# Designing a minibinder for a DUF222 protein

Our target is a DUF222 domain-containing protein from Mycobacteriaceae.

Target sequence: MFGKSQLHDYFKPSDRAEPRALLVSIGVSARAENQATARRLAAIAELFELRRRERGERADWAVDTWAAVGAEVSAALRISLAKAGSYLNYGLAMRRLPGHPRRIHRRRQRDFQG

Starting binder: DFDEEDLRNVQILMREIDQDEDVQRLKRRFDAAQAAYNREIDRQRRGGGDPEAYDRAKKEWRTEHKAYMAAQEKAFEIARERLARRLAQ

Co-folded model of the target and the binder:
């Protein structure tokens, strides 16, 4: 139901969209896009962890976890293998940012390394 | 989850990492190794692959992958320190 025809109704020639409403819509769309990008990168990182755990016992087709996930991401997003690899690296880097849940776990585990 | 500031910070960090000269050089080597490995995978799927060539391409891919990831890790730590200093200003 939500298509381009629905957007067309907001820009009919007989109705003038207020500039403030257009700026709000632009901002909402940009925020939604950023959030979707973050979720996509997080999902790619989770897929990597899933495949890494599986690969330890199921690597008989001889594709390394990084290569396998890169190929899956490349196919899912219809992008080059090189671009998919960059997305994978971005996703893994995001897990190491301050405030990420893994930071709390890492601090506790570091106290117990001996 | 992630907020918009976290995404912006990741984008800044990854841009700085991608601009690192060692990272750029090793990325080119890794991409070449990945292309070679993919060609051997394709030949094997067609029933004509040479097992020794496949094994060599796989080993080279792993070697170049490790080198590329190590350069990224080094560049990541430098970029993260630089970002932290900017945010403190």
């Amino acid at each position: 139901m939500f298509g381009k025809s629905q957007l067309h109704d907001y820009f009919k020639p007989s109705d003038r969209a207020e500039p403030r409403a257009l700026l709000v819509s632009i901002g909402v769309s940009a925020r939604a896009e950023n959030q979707a990008t973050a979720r996509r990168l997080a999902a790619i990182a989770e897929l990597f962890e899933l495949r890494r755990r599986e690969r330890g016992e199921r690597a008989d087709w001889a594709v390394d976890t990084w290569a396998a996930v890169g190929a899956e991401v490349s196919a899912a997003l219809r992008i080059s293998l090189a671009k998919a690899g960059s997305y994978l690296n971005y996703g893994l880097a995001m897990r190491r940012l301050p405030g990420h849940p893994r930071r709390i776990h890492r601090r506790r585990q570091r106290d117990f390394q001996g | 989850d992630f907020d918009e500031e976290d995404l912006r910070n990741v984008q800044i960090l990854m841009r700085e990492i991608d601009q690192d000269e060692d990272v750029q050089r090793l990325k080119r080597r890794f991409d070449a190794a990945q292309a070679a490995y993919n060609r051997e995978i394709d030949r094997q799927r067609r029933g004509g692959g040479d097992p020794e060539a496949y094994d060599r391409a796989k080993k080279e891919w792993r070697t170049e992958h490790k080198a590329y990831m190590a350069a990224q890790e080094k560049a990541f730590e430098i970029a993260r320190e630089r970002l932290a200093r900017r945010l403190a200003q």

Every structure and effect on binding here is a computed prediction, plausible perhaps, but never measured.

## The first helix and the contact at target R96

Let's begin with E4N. In the binder's first helix, E4 rests against target R31 and forms a salt bridge with it. The replacement is predicted to diminish binding. The variant has no reliable placement on the target, possibly because a shorter, neutral side chain cannot pair with arginine's charge. The starting design remains our reference, the best so far.

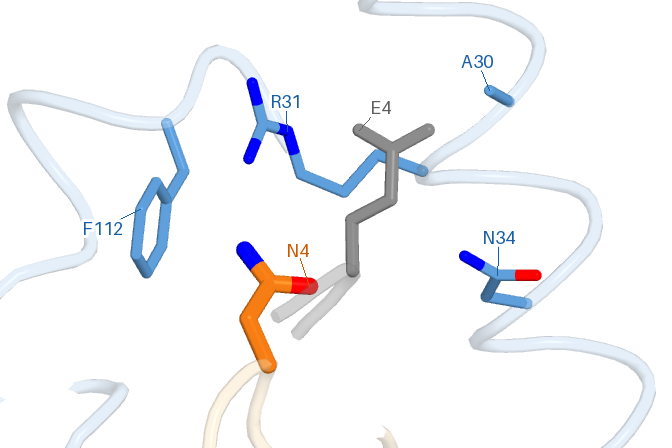
E4N near target R31 and N34, with the old side chain in gray, the new one in orange and target residues in blue. Dashes in these pictures mark polar contacts in a single prediction; the discussion ignores those that don't recur across predictions.

Next come L7R and F76R together. Binder L7 touches target N34, while F76, in the binder's third helix, lies against target A93 and R96. This pair is expected to hurt, and its docking is uncertain. An arginine beside target R96 could be repelled, but we cannot separate the two replacements.

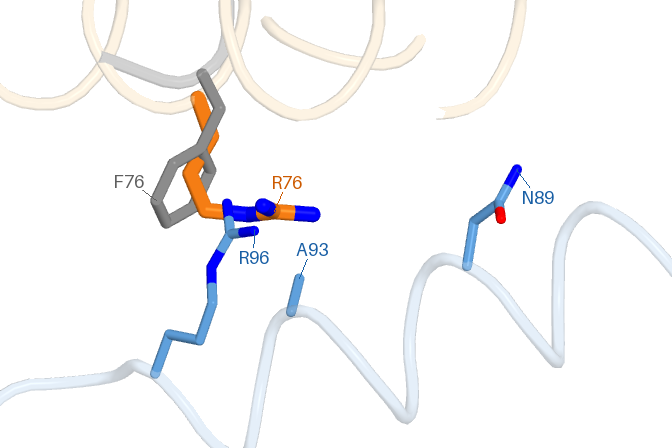
F76R, overlaid on the reference pose, with target N89, A93 and R96.

What about F76L alone, at that same contact with target A93 and R96? It is predicted to diminish binding, again without a dependable pose. Leucine is still hydrophobic, so the site may need the reach or flat face of the ring.

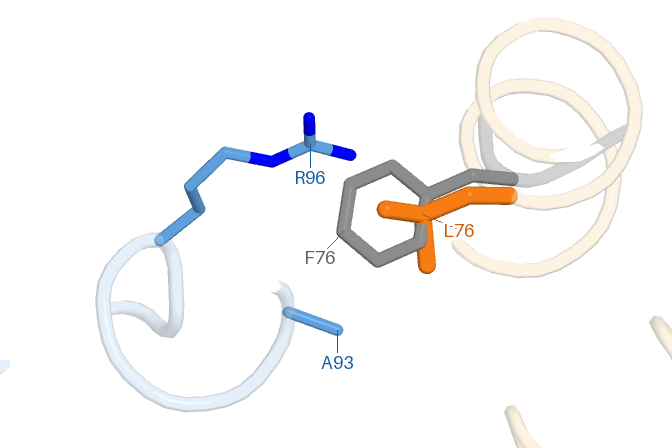
F76L, overlaid on the reference pose, beside target A93 and R96.

With V10A, we trim a valine that touches target M94 and L97. This is predicted to boost binding, and the variant becomes the reference. The alanine meets target Y90 and M94, while binder D6 and N9 pick up target L97. Binder F2 trades target A38 for R95, and binder D18 loses its hydrogen bond to target Y90. Perhaps the smaller side chain lets the helix settle more snugly.

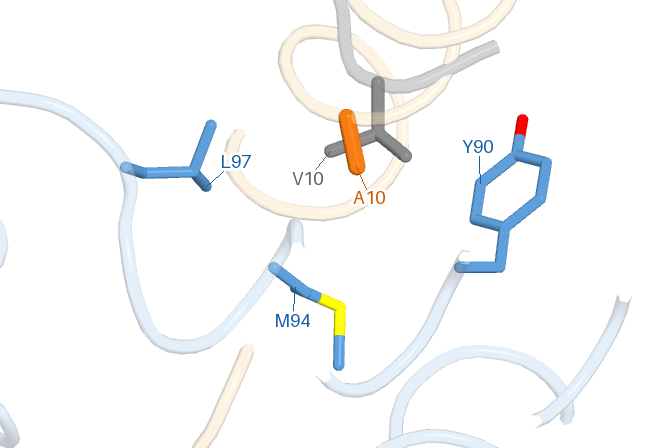
V10A among target Y90, M94 and L97.

Now we combine E4L and R62F. In the reference, binder E4 touches target R31 and hydrogen-bonds to target N34, and binder R62 forms a salt bridge with target D64. The combination is expected to hurt badly. No trustworthy pose emerges, but neither new side chain can make those polar bonds, and either loss could matter.

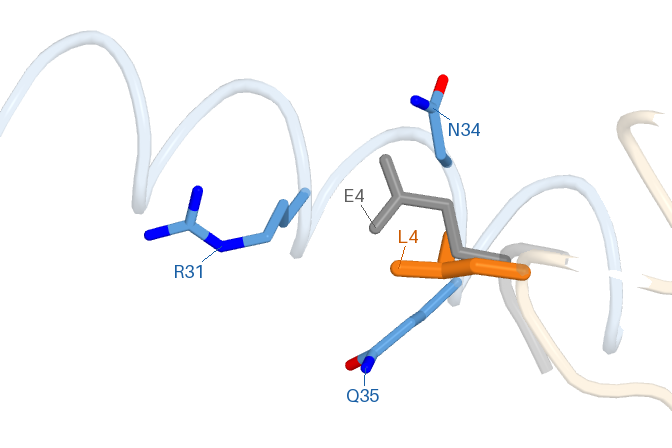
E4L beside target R31, N34 and Q35.

L7K puts a positive charge where leucine lies against target N34 and T37. Binding is predicted to diminish sharply. We cannot place this variant with confidence, though a likely problem is that lysine would have to shed water to occupy leucine's spot.

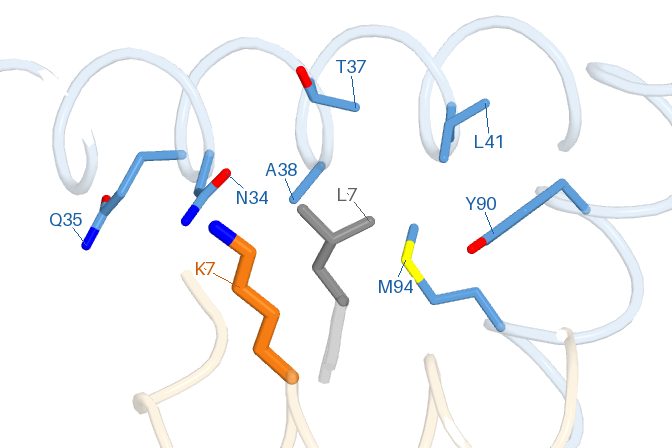
L7K, overlaid on the reference pose, with target residues including N34, T37 and L41.

## The N-terminal loop and the second helix

The next variant adds a hydroxyl to each of two rings, with F2Y and F76Y. F2, in the binder's opening loop, touches target A42, M94, R95, H100 and R102; binder F76 sits on target A93 and R96. Together they are expected to hurt. Binder Y2 lets go of target R95 and R102, and binder Y76 leaves target A93 while hydrogen-bonding to the backbone of target R96. Binder R80 loses its own bond to that backbone, and binder D6 its bond to target H100, so the new bond may not repay what is lost.

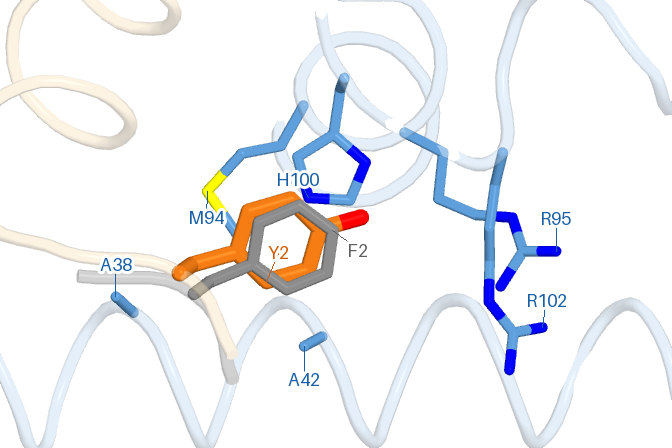
F2Y with target residues including A42, M94, R95, H100 and R102.

F2V changes only the loop residue, putting a small branched side chain at the patch around target A42 and M94. The replacement is predicted to diminish binding and leaves the pose unresolved. Valine probably cannot span the surface that phenylalanine covers.

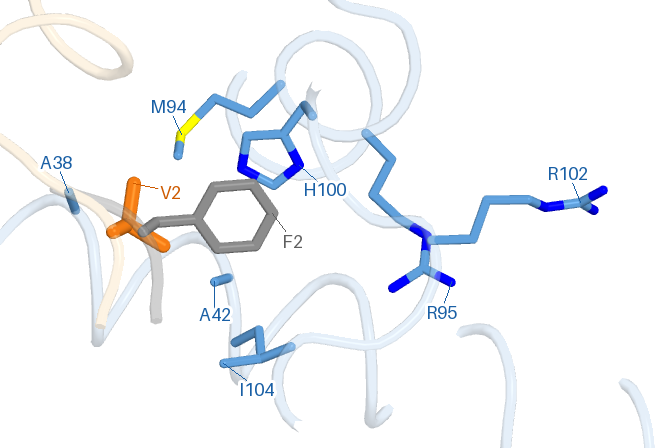
F2V near target A38, A42, M94, R95 and their neighbors.

Over in the second helix, N38E changes a residue that only grazes target L81. It is expected to help, so we carry it forward. The glutamate also just brushes that leucine. Binder M14 gains contact with target N89, while binder F30 leaves target W66 and binder Q72 loses its hydrogen bond to target N89. These shifts don't clearly explain the gain.

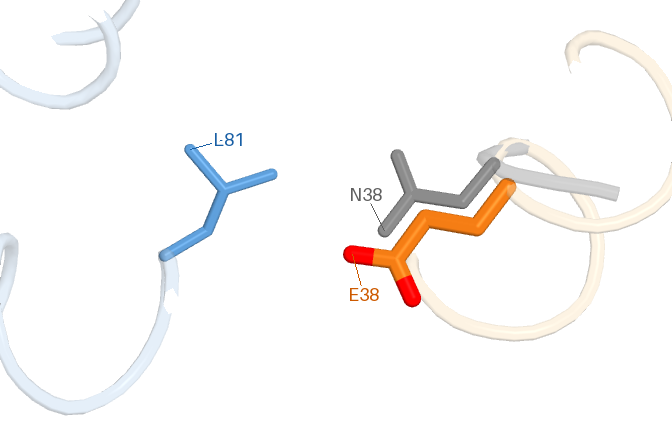
N38E next to target L81.

## Along the first and third helices

Consider L7M with Q72E. Binder L7 rests on target N34 and T37, and binder Q72 now scarcely reaches target N89. The pair is predicted to diminish binding. Methionine contacts target T37, A38, Y90 and M94, with a backbone hydrogen bond to target Y90, while binder E72 finds no lasting partner and binder M14 leaves target N89. A wider reach at one position evidently guarantees little, although either replacement could be responsible.

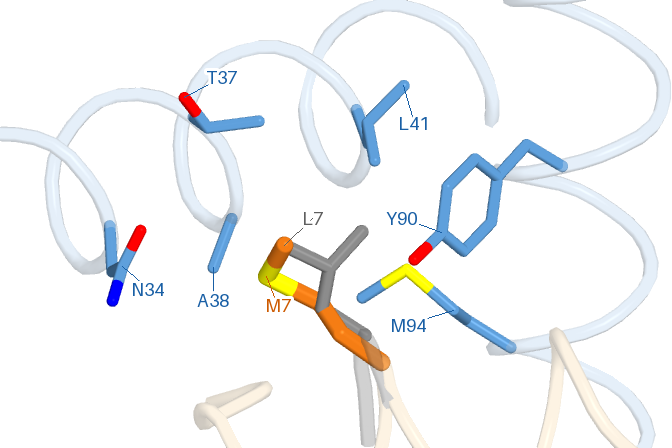
L7M among target N34, T37, A38, L41, Y90 and M94.

Now take F76Y by itself, at the contact with target A93 and R96. We expect it to hurt. Tyrosine again touches target R96 and hydrogen-bonds to its backbone, but gives up target A93. Accommodating the hydroxyl may pull the ring away from a more useful nonpolar contact.

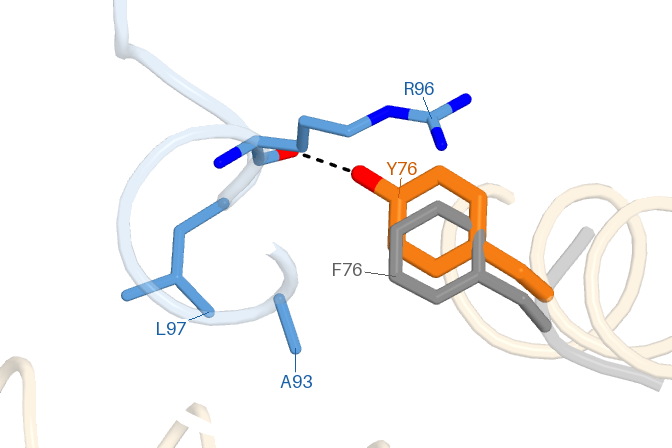
F76Y beside target A93, R96 and L97.

E4L also appears alone, replacing the glutamate that meets target R31 and N34. This one is predicted to diminish binding greatly. Leucine touches both, and target Q35 too, but the hydrogen bond to target N34 disappears, and binder D6 leaves target M94. Taken with E4N, this suggests that the polar patch prefers glutamate's combination of length, charge and hydrogen bonding.

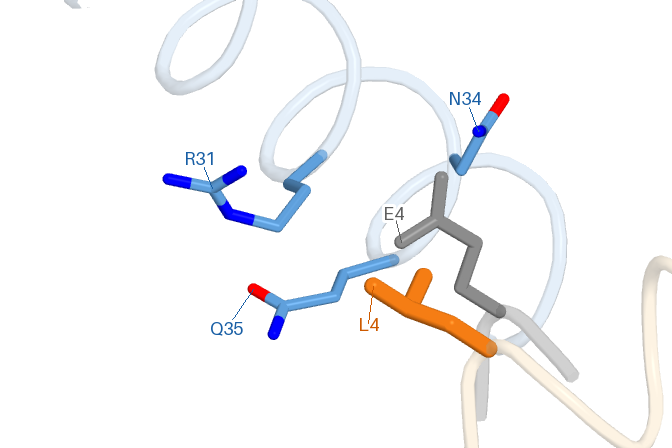
E4L with target R31, N34 and Q35.

In the third helix, W61K exchanges a large ring lying on target V63 and A67 for a flexible, charged chain. It is predicted to boost binding, giving us a new reference. The lysine makes no persistent contact with the target, so the contacts offer no explanation, beyond suggesting that the tryptophan is dispensable.

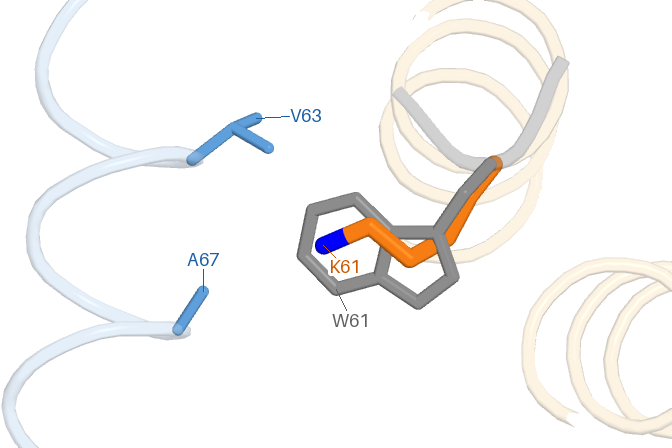
W61K near target V63 and A67.

L13Y enlarges a first-helix residue that leans on target L97. The change is expected to hurt. Tyrosine keeps the contact, and that same target leucine gains binder F76 as a neighbor while losing binder D6. The bulkier ring may disturb how the binder fits around it.

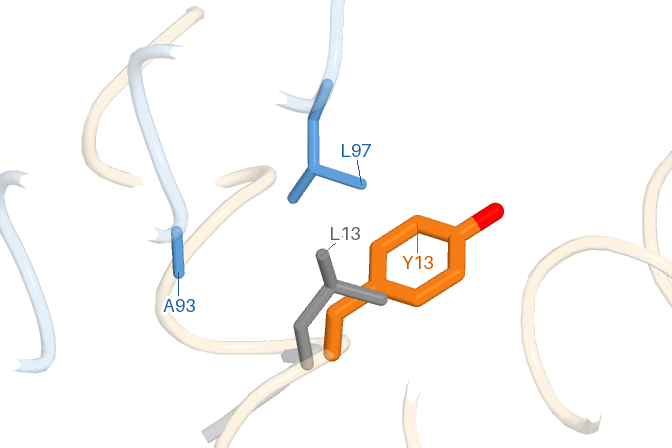
L13Y beside target A93 and L97.

Then we have L7A with F76M, changing the leucine on target N34 and T37 and the ring on target A93 and R96. Binding is predicted to diminish steeply, and the binder shifts position. The alanine now meets target N34 and Q35, and the methionine target N89, L92 and A93. Binder F2 loses target R95 and H100, and binder E4 loses target R31. One or both original side chains probably help keep the binder aligned.

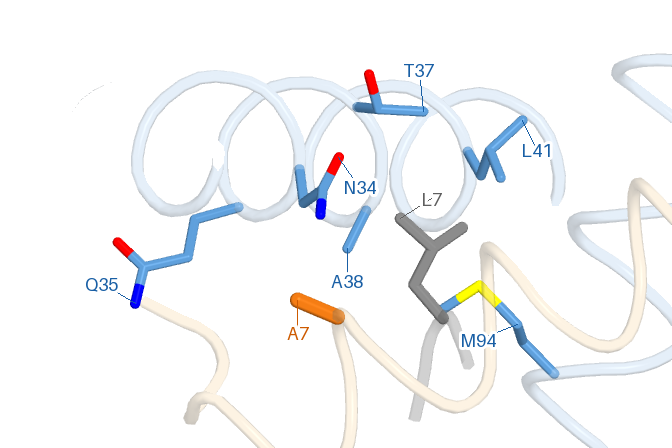
L7A with target residues including N34, Q35 and T37.

## The third helix and its surroundings

Here are E73L and A84G. Binder E73 forms a salt bridge with target R96, and binder A84 touches target P98. This variant is expected to hurt considerably. Leucine holds no steady contact, and glycine hardly reaches the proline. The lost charge pair could explain it, as could glycine's missing methyl group and tendency to loosen helices.

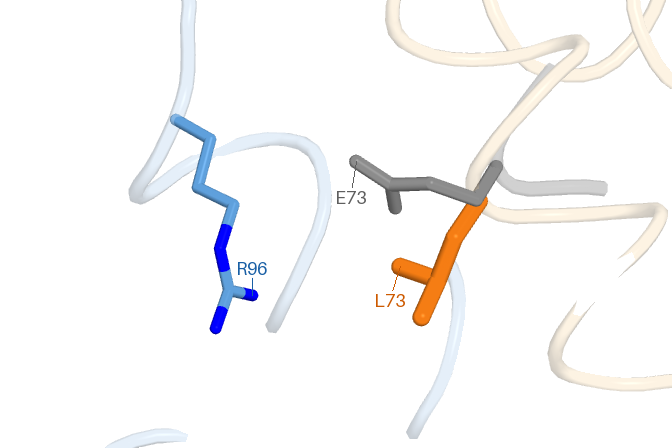
E73L next to target R96.

R39A and I78P change residues in the second and third helices, neither in regular contact with the target. The pair is predicted to boost binding and joins the reference. Neither new residue engages the target, and binder L13 loses its contact with target L97. Proline usually bends or breaks a helix, so the binder's shape might change, but the contacts leave this gain unexplained.

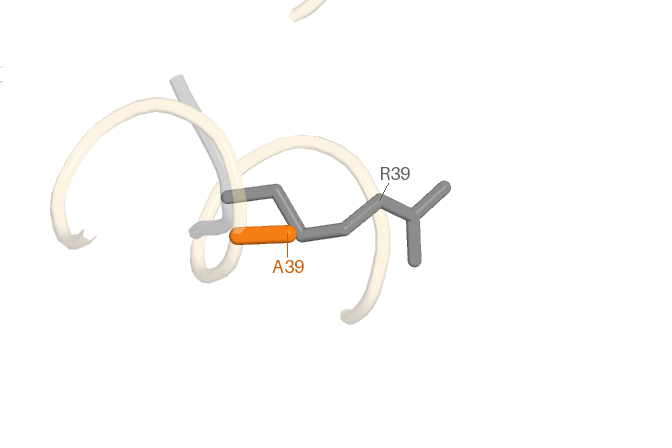
R39A, with no target residue close enough to be drawn.

With L7E and R62I, we replace the leucine on target N34 and T37, and an arginine that touches target V63 and pairs with target D64. These replacements are expected to hurt. Glutamate lies against target T37, A38 and L41, while isoleucine has no stable partner. A charge in largely nonpolar surroundings and a missing salt bridge are both plausible costs.

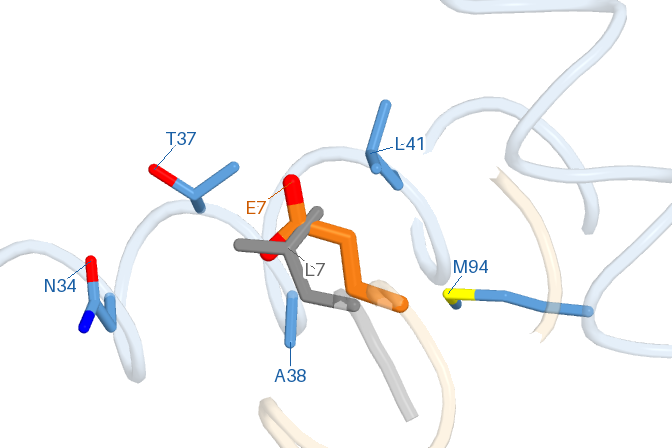
L7E among target N34, T37, A38, L41 and M94.

## The interface as a whole

The best design overall carries V10A, N38E, R39A, W61K and I78P. Together they are predicted to boost binding greatly over the start, with a confidently modelled interface.

Final binder: DFDEEDLRNAQILMREIDQDEDVQRLKRRFDAAQAAYEAEIDRQRRGGGDPEAYDRAKKEKRTEHKAYMAAQEKAFEPARERLARRLAQ

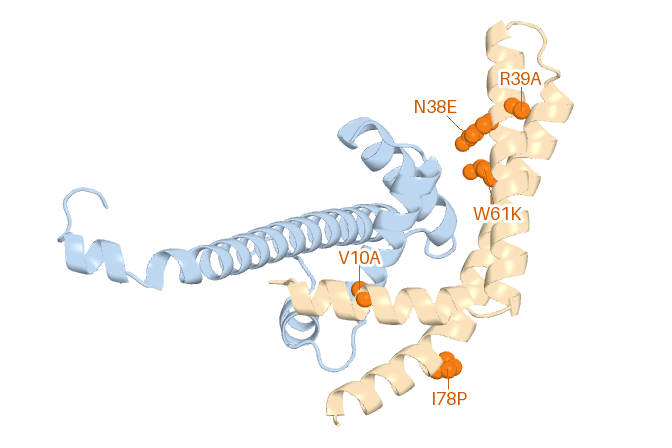
The final complex, with the target in pale blue, the binder in pale orange and side chains that differ from the start as orange spheres.

So what does this target want? The predictions favor phenylalanine at binder position 2, against target A42, M94 and R95, and at binder position 76, against target A93 and R96. Along the binder's first helix, they favor glutamate at 4 for target R31 and N34, leucine at 7 for target N34 and T37, and a small alanine at 10 for target M94.

The predictions also support keeping binder R62 and E73 paired with target D64 and R96, and binder A84 on target P98, although these positions change only in double replacements. They favor binder E38 and K61, and A39 with P78 as a pair, for reasons the contacts don't reveal.

What they advise against in the binder is a charge at 7, a neutral substitute at 4, removal of either phenylalanine ring, and tyrosine at 13 or 76. On this surface, the fit and chemistry of a side chain seem to matter more than how much of the target it touches.